# A nanobody against a HalOD1 domain

How does a protein grip a surface that offers so little to hold? Our target is a HalOD1 output domain-containing protein from Saliphagus, possibly just one domain of it. The site is a helical face of small side chains, flanked by a strand and loops. A binder must cover its nonpolar parts without stranding polar groups that would otherwise bond to water.

Target sequence: MEIGDAVSRTVADDETPTGVVVTAVACVTGSTVGEVSPLHHSVDPDSLDELFDPTRRGRRRGRVEFEHDGCEVSVRYDGDVTVAVAPCE

Starting nanobody: QVQLQESGGGLVQAGGSLRLSCAASGSIASDYQMTWYRQAPGKQREWVATMASNGLTFYASSVEGRFTLSRDNAKNTVYLQMNSLKPEDTAVYYCNLRIGGRQYWGQGTQVTVSS

Modelled complex:
């Protein structure tokens, strides 16, 4: 049985993309949230949260992809903000 | 050490609901991750839903909006509420608990959805 299958979640208005990414990486790697490396090693977390802020959602579009802790991370906007995390090959 | 027991499976008509439980026995830390998988006959096991240690939930697209995870930390039990069931949801459902780098599996509970 493979551990750390890919996961995804739509980011709620009261959540941050950063928080969802960290939790998703923990799920995929089978670690605790505290064991996930600081996101600033791979992406600017304040810029990520600001880009997908629900109060500014109508003024942004696109996708941010990066690797973190051996995972492929995708954050995208297409009406909703969606975080998807999968293990790297 | 830790043993998991799924319950709540059964036979239900399409459109119906069931609630599955996954109860952990033994002494466990509160920062566990619990995942539901399912396996239909002749198919590979597939991921259904995960509750992360901080309580955040993740769902496969095939069940999002119909299935809901919840947990009772006092009982070390995670629940999967399954609404609007379809024949395609027919499978053996397994819970998996992850703590401290260890994984534990239940024996599974059968869910059968008739058309």
């Amino acid at each position: 049985m493979e551990i750390g299958d890919a996961v995804s979640r739509t980011v709620a208005d009261d959540e941050t993309p950063t928080g969802v990414v960290v939790t998703a990486v923990a799920c995929v790697t089978g670690s605790t949230v505290g064991e996930v490396s600081p996101l600033h090693h791979s992406v600017d977390p304040d810029s990520l949260d600001e880009l997908f802020d629900p109060t500014r959602r109508g003024r942004r579009r696109g996708r941010v992809e990066f690797e973190h802790d051996g995972c492929e991370v995708s954050v995208r906007y297409d009406g909703d903000v969606t975080v998807a995390v999968a293990p790297c090959e | 050490q830790v043993q998991l027991q799924e319950s709540g499976g059964g036979l239900v008509q399409a459109g119906g609901s069931l609630r599955l439980s996954c109860a952990a026995s033994g002494s466990i830390a509160s920062d566990y991750q619990m995942t539901w998988y399912r396996q239909a006959p002749g198919k590979q096991r597939e991921w259904v839903a995960t509750m992360a240690s901080n309580g955040l939930t993740f769902y496969a697209s095939s069940v999002e909006g119909r299935f809901t995870l919840s947990r009772d930390n006092a009982k070390n039990t995670v629940y999967l509420q399954m609404n609007s069931l379809k024949p395609e949801d027919t499978a053996v459902y397994y819970c998996n608990l992850r703590i401290g780098g260890r994984q534990y599996w239940g024996q599974g509970t059968q869910v059968t959805v008739s058309s």

All structures and binding effects here come from computer prediction, not laboratory testing. Numbering runs sequentially along each chain, without an antibody scheme.

At the start, the binder's CDR2 loop makes most of the contact: L56 and F58 lie across the target's helix and strand, while N54 and T57 hydrogen-bond to target T23 and R9. Binder Q33 touches target C27, W47 touches V7, and R98 bonds to the backbone of G30. Each candidate is made from the template, the best design so far, and compared with it.

## Q33F, T50N, L56I and Y59W

Q: What happens to predicted affinity when Q33F, T50N, L56I and Y59W enter the binder?

A: It rises, and this candidate becomes the template. In CDR1, F33 extends the old contact with target C27 to T23, A26 and T32, plausibly because a ring covers small side chains well. I56 keeps target V20 and T23 and trades R9 for G19, while positions 50 and 59 stay marginal. The pose shifts: binder W47 leaves target V7, and binder D31 gains hydrogen bonds to target T32 and the G34 backbone. No single substitution can take the credit.

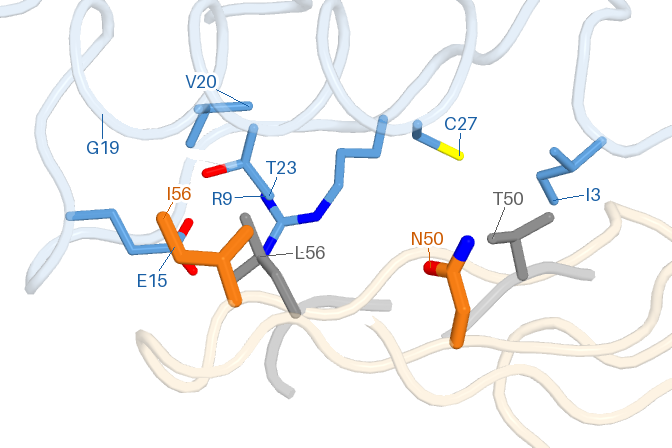
L56I and T50N near target R9, V20, T23 and C27, with old side chains gray, new ones orange and target residues blue. Each close-up shows one of several predicted models, with close polar atoms joined by dashes; the discussion ignores those that don't recur across predictions.

## A52V

Q: What consequence does A52V have for modelled binding?

A: It becomes much weaker. The CDR2 alanine only grazes target T23 and V33, and with valine no reliable pose emerges. Valine branches right beside the backbone, where there may be little room.

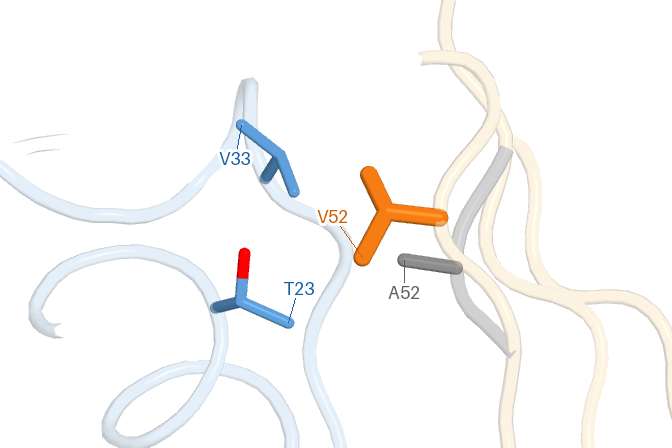
A52V beside target T23 and V33.

## R98Y

Q: We need a binder predicted to be at least as good as the template. Does R98Y clear that bar?

A: No, it falls far short, with no dependable pose. In CDR3, R98 rests against target G30 and S31 and hydrogen-bonds to the G30 backbone. A stiff tyrosine probably cannot reproduce the reach of that flexible donor.

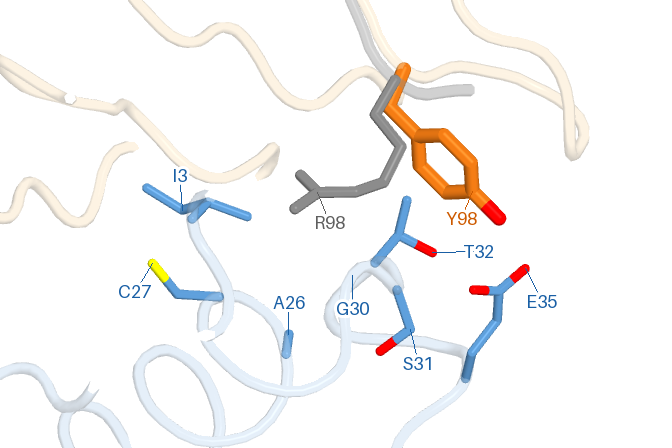
R98Y overlaid on the earlier pose, near target G30, S31 and T32.

## A52F

Q: Does A52F reduce predicted binding?

A: No, it greatly increases it, giving a new template. Where alanine hardly reached, F52 packs against target T23, A26, C27 and V33. Binder F33 gives up T23, A26 and C27 and settles on the target's loop at G30 and S31. Unlike valine, phenylalanine branches farther from the backbone, which may let it clear a tight spot and cover the nonpolar patch beyond.

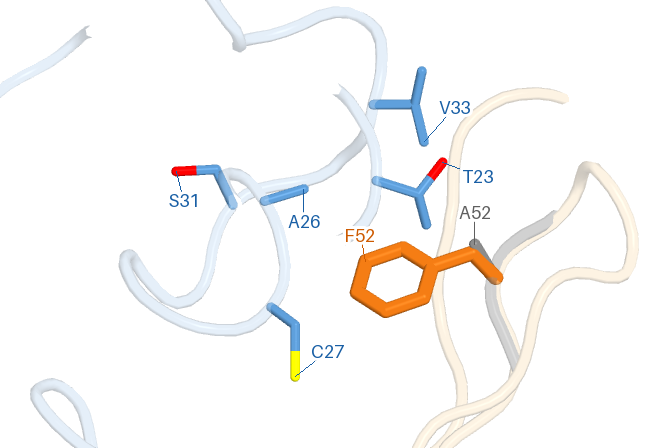
A52F among target T23, A26, C27 and V33.

## D31S

Q: Is the D31S candidate predicted to bind more strongly than the template?

A: No, far more weakly. In CDR1, D31 packs against target T32 and hydrogen-bonds to it and to the backbone of V33 and G34. A carboxylate suits exposed backbone NH groups. Serine, shorter and neutral, presumably cannot replace it, and the complex has no convincing pose.

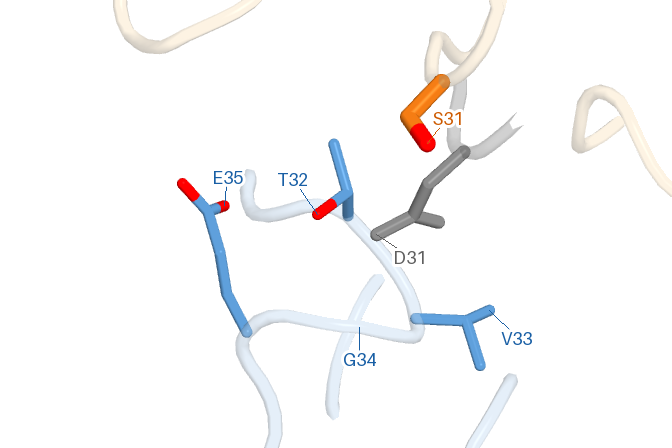
D31S beside target T32, V33 and G34.

## D31P, N54S, T57F and G100F

Q: Do D31P, N54S, T57F and G100F improve or worsen modelled binding?

A: They worsen it sharply, leaving the pose uncertain. Proline cannot make D31's side-chain bonds, which might be explanation enough. But the candidate also alters binder N54 and T57, partners of target T23 and R9, and enlarges G100 at the fringe near target E35, so we cannot divide the blame.

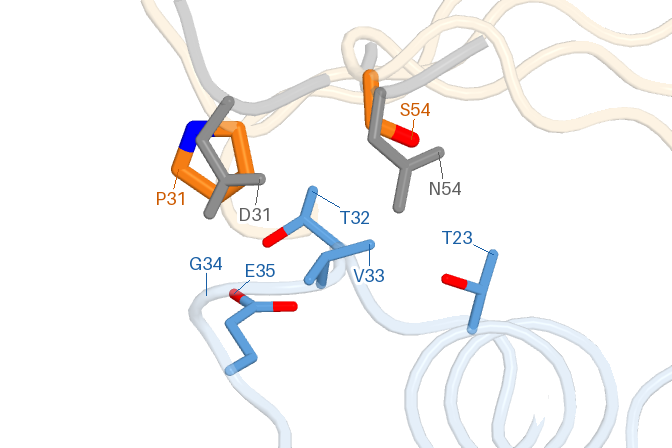
D31P and N54S overlaid on the earlier pose, near target T23, T32, V33 and G34.

## D31E and I56Q

Q: What happens to computed affinity with D31E and I56Q?

A: It falls steeply, and no clear pose remains. Glutamate keeps the charge but may overshoot aspartate's partners. Glutamine puts a polar amide where I56 covered target G19, V20 and T23. Either could be responsible.

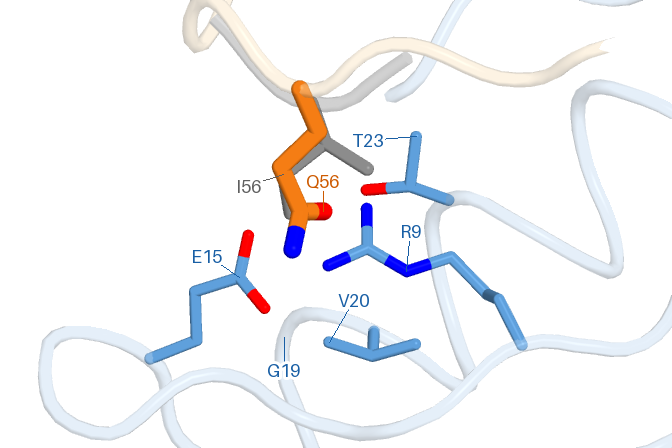
I56Q overlaid on the earlier pose, near target G19, V20 and T23.

## D31F and I56L

Q: What consequence do D31F and I56L have for predicted binding?

A: It becomes far weaker, without a trustworthy pose. Leucine keeps position 56 nonpolar and sat against target V20 and T23 in the starting design. Suspicion therefore leans toward F31, which cannot hydrogen-bond to target T32, V33 or G34, though the pair does not isolate it.

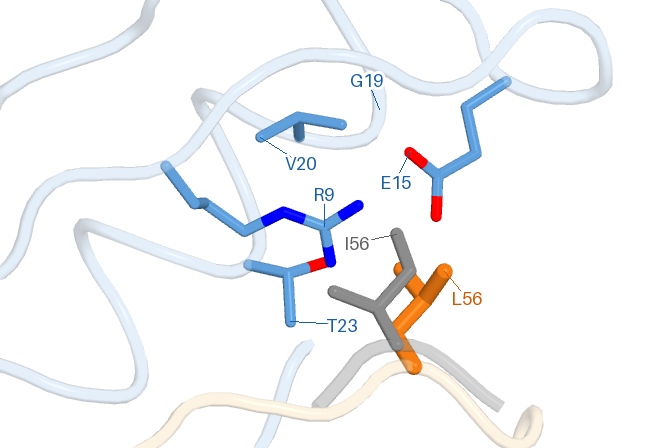
I56L overlaid on the earlier pose, near target G19, V20 and T23.

## F52I

Q: Does F52I at least match the template in predicted binding?

A: No, it misses by a wide margin, and the model cannot place it reliably. The ring covering target T23, A26, C27 and V33 is gone. Isoleucine branches at the first side-chain carbon, as valine does, and both fare badly where alanine is tolerated. Shape seems to matter beyond hydrophobicity.

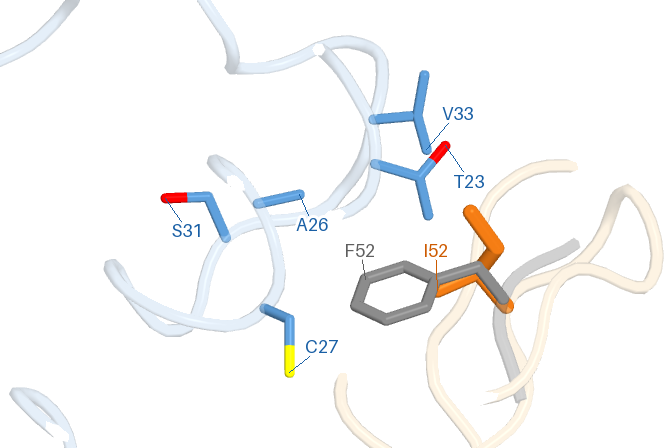
F52I overlaid on the earlier pose, among target T23, A26, C27 and V33.

## D31E, F33I, N54D and G101A

Q: Do D31E, F33I, N54D and G101A reduce modelled binding?

A: Yes, severely, and the pose is unresolved. The candidate lengthens D31, removes the ring lying on target M1 and G30 to T32, and puts a charge on the partner of target T23. G101 only brushed target E35. Several explanations compete.

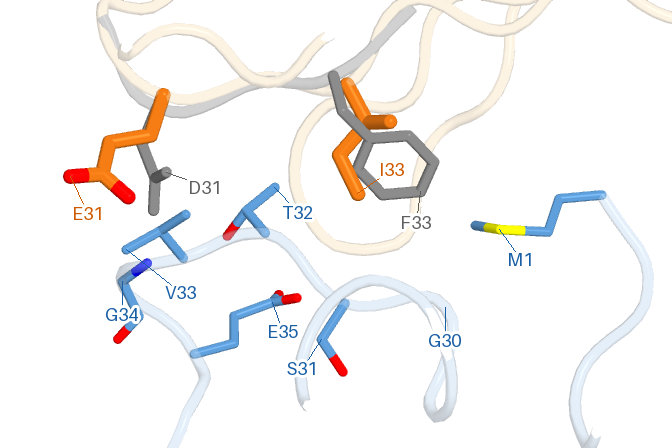
F33I and D31E overlaid on the earlier pose, near target G30, S31, T32 and V33.

## F58I

Q: Is F58I expected to bind more strongly than the template?

A: No, much more weakly, with no settled pose. In CDR2, F58 bridges the target's strand at V7 and R9 and its helix at T23, A24 and C27. Isoleucine is probably too small and differently shaped to span both.

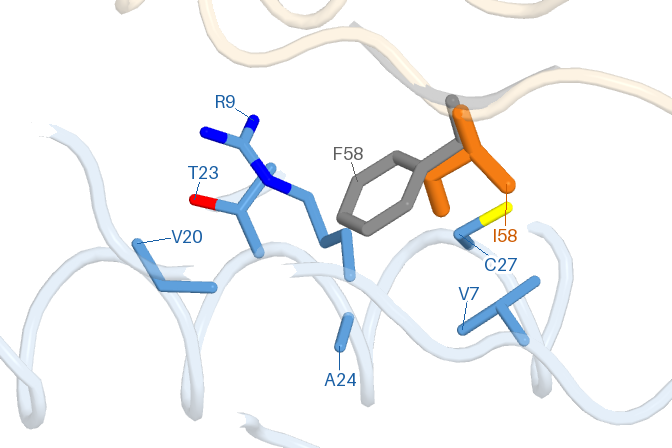
F58I overlaid on the earlier pose, among target V7, R9, T23, A24 and C27.

## D31R, F52R, N54D and T57N

Q: Do D31R, F52R, N54D and T57N improve or worsen predicted binding?

A: They worsen it greatly, and no credible pose appears. R31 reverses the charge facing the target's V33 and G34 backbone, and R52 brings charge to a largely nonpolar patch. Both look costly, but the binder's partners for target T23 and R9 change too.

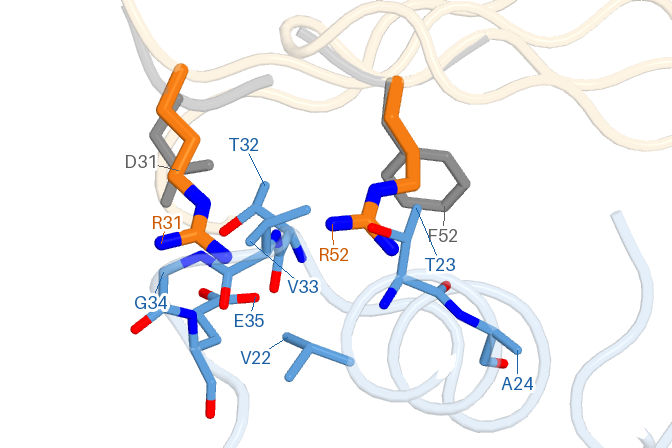
D31R and F52R overlaid on the earlier pose, near target T23, T32, V33 and G34.

## F33Q and F52A

Q: What happens to modelled affinity when F33Q and F52A restore these starting residues?

A: It drops heavily, and the pose becomes doubtful. The binder loses its rings on the target's G30 to T32 loop and on the neighbouring helix. This agrees with the earlier gain from F52, without telling us F33's own share.

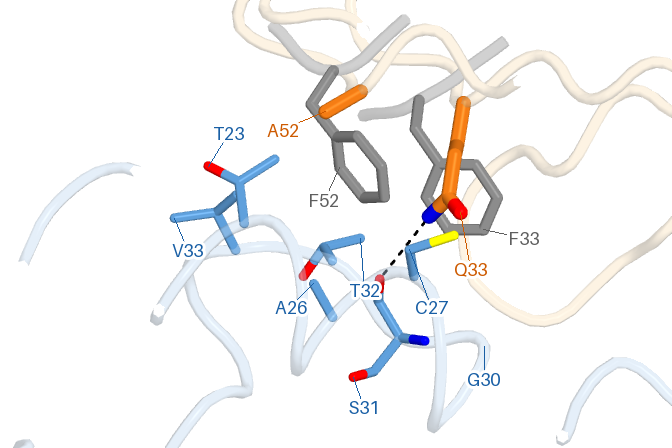
F33Q and F52A near target T23, A26, C27, G30, S31 and T32.

## W59Y

Q: What consequence does W59Y have for computed binding?

A: It becomes stronger, and the restored tyrosine is carried into the template. Neither ring at this CDR2 position touches the target steadily, so contacts do not explain the gain.

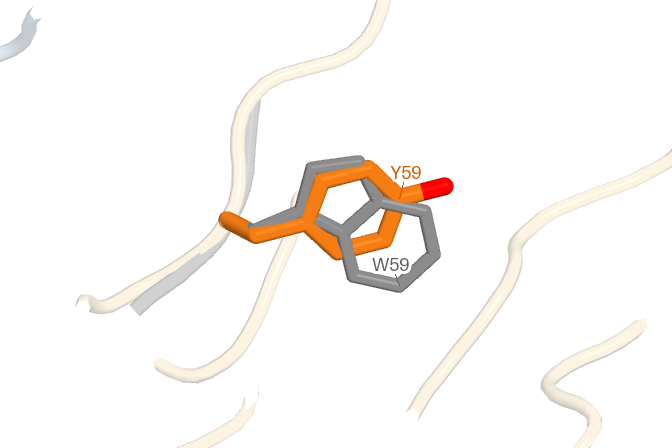
W59Y, with no target residue close enough to draw.

## F33H and I56L

Q: Do F33H and I56L keep predicted binding at least at the template's level?

A: No, it ends up far below, although a pose persists. H33 keeps target G30 and S31 and bonds to the S31 backbone, but loses I3 and T32. L56 keeps target V20 and T23 and adds E15. Binder R45 picks up target M1, and binder R98 picks up S31 and T32. New contacts need not mean improvement: lost nonpolar cover at position 33 may outweigh them, though leucine could share the blame.

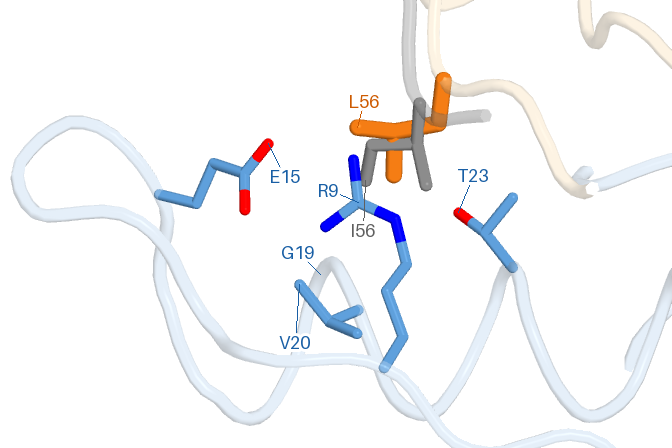
I56L near target E15, V20 and T23.

## T57E and R102T

Q: Do T57E and R102T reduce predicted binding?

A: No, it holds about level, and the template stays. Position 57 bonds to target R9 through its own backbone, which glutamate preserves. Position 102, in CDR3, has no steady contact either way.

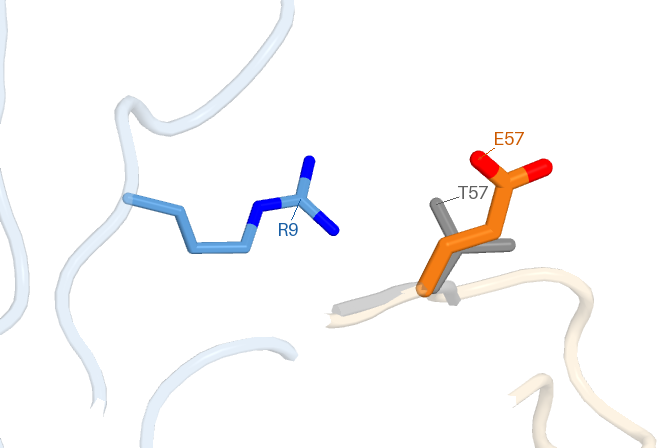
T57E beside target R9.

## N50T and I99Q

Q: Is the candidate with N50T and I99Q predicted to bind more strongly?

A: Yes, and it becomes the template. The restored T50 skims target I3 and C27, just as asparagine did. In CDR3, Q99 just reaches target T32, whereas isoleucine made no lasting contact. Such faint touches neither explain the gain nor show which substitution provides it.

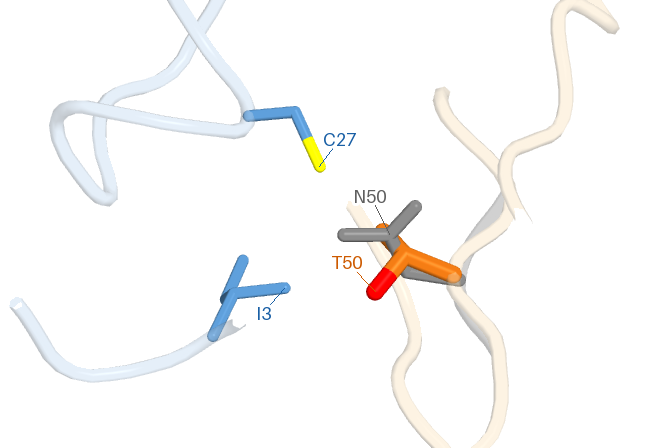
N50T near target I3 and C27.

## A29S

Q: Does A29S improve or worsen modelled binding?

A: Neither; it looks neutral and is not kept. This CDR1 position makes no steady target contact as alanine or serine.

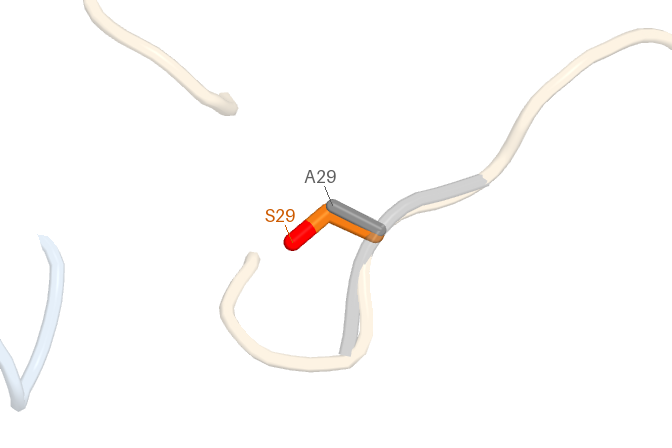
A29S, with no target residue near enough to draw.

## What this target wants

The best design carries Q33F, A52F, L56I and I99Q. Its modelled interface is confident, and its predicted binding is far better than at the start.

Final nanobody: QVQLQESGGGLVQAGGSLRLSCAASGSIASDYFMTWYRQAPGKQREWVATMFSNGITFYASSVEGRFTLSRDNAKNTVYLQMNSLKPEDTAVYYCNLRQGGRQYWGQGTQVTVSS

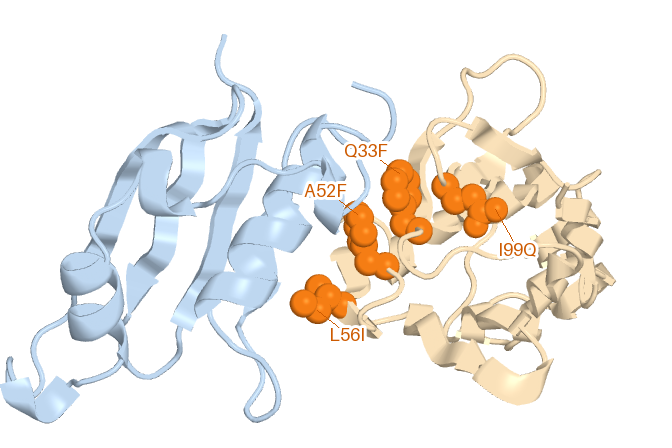
The final complex, target pale blue and binder pale orange, with side chains that differ from the start as orange spheres.

The predictions favor aromatic cover for this surface: binder F52 on target T23, A26, C27 and V33, and F58 between strand and helix. F33 on the loop and I56 on V20 and T23 extend that cover, though neither is tested alone. Framework W47 rests on target I3, G4 and V7.

Around these, the predictions favor well-placed polar groups: the short carboxylate of D31 at target T32 to G34, and the long donor R98 at the G30 backbone. N54 bonds to target T23, though its worth is never isolated, and position 57 bonds to R9 through its backbone and appears more forgiving. Away from close contact, tyrosine is preferred to tryptophan at 59.

They argue against replacing D31 or R98, against valine or isoleucine at 52, and against trading the ring at 58 for isoleucine. A side chain here appears to need the right shape as well as the right polarity.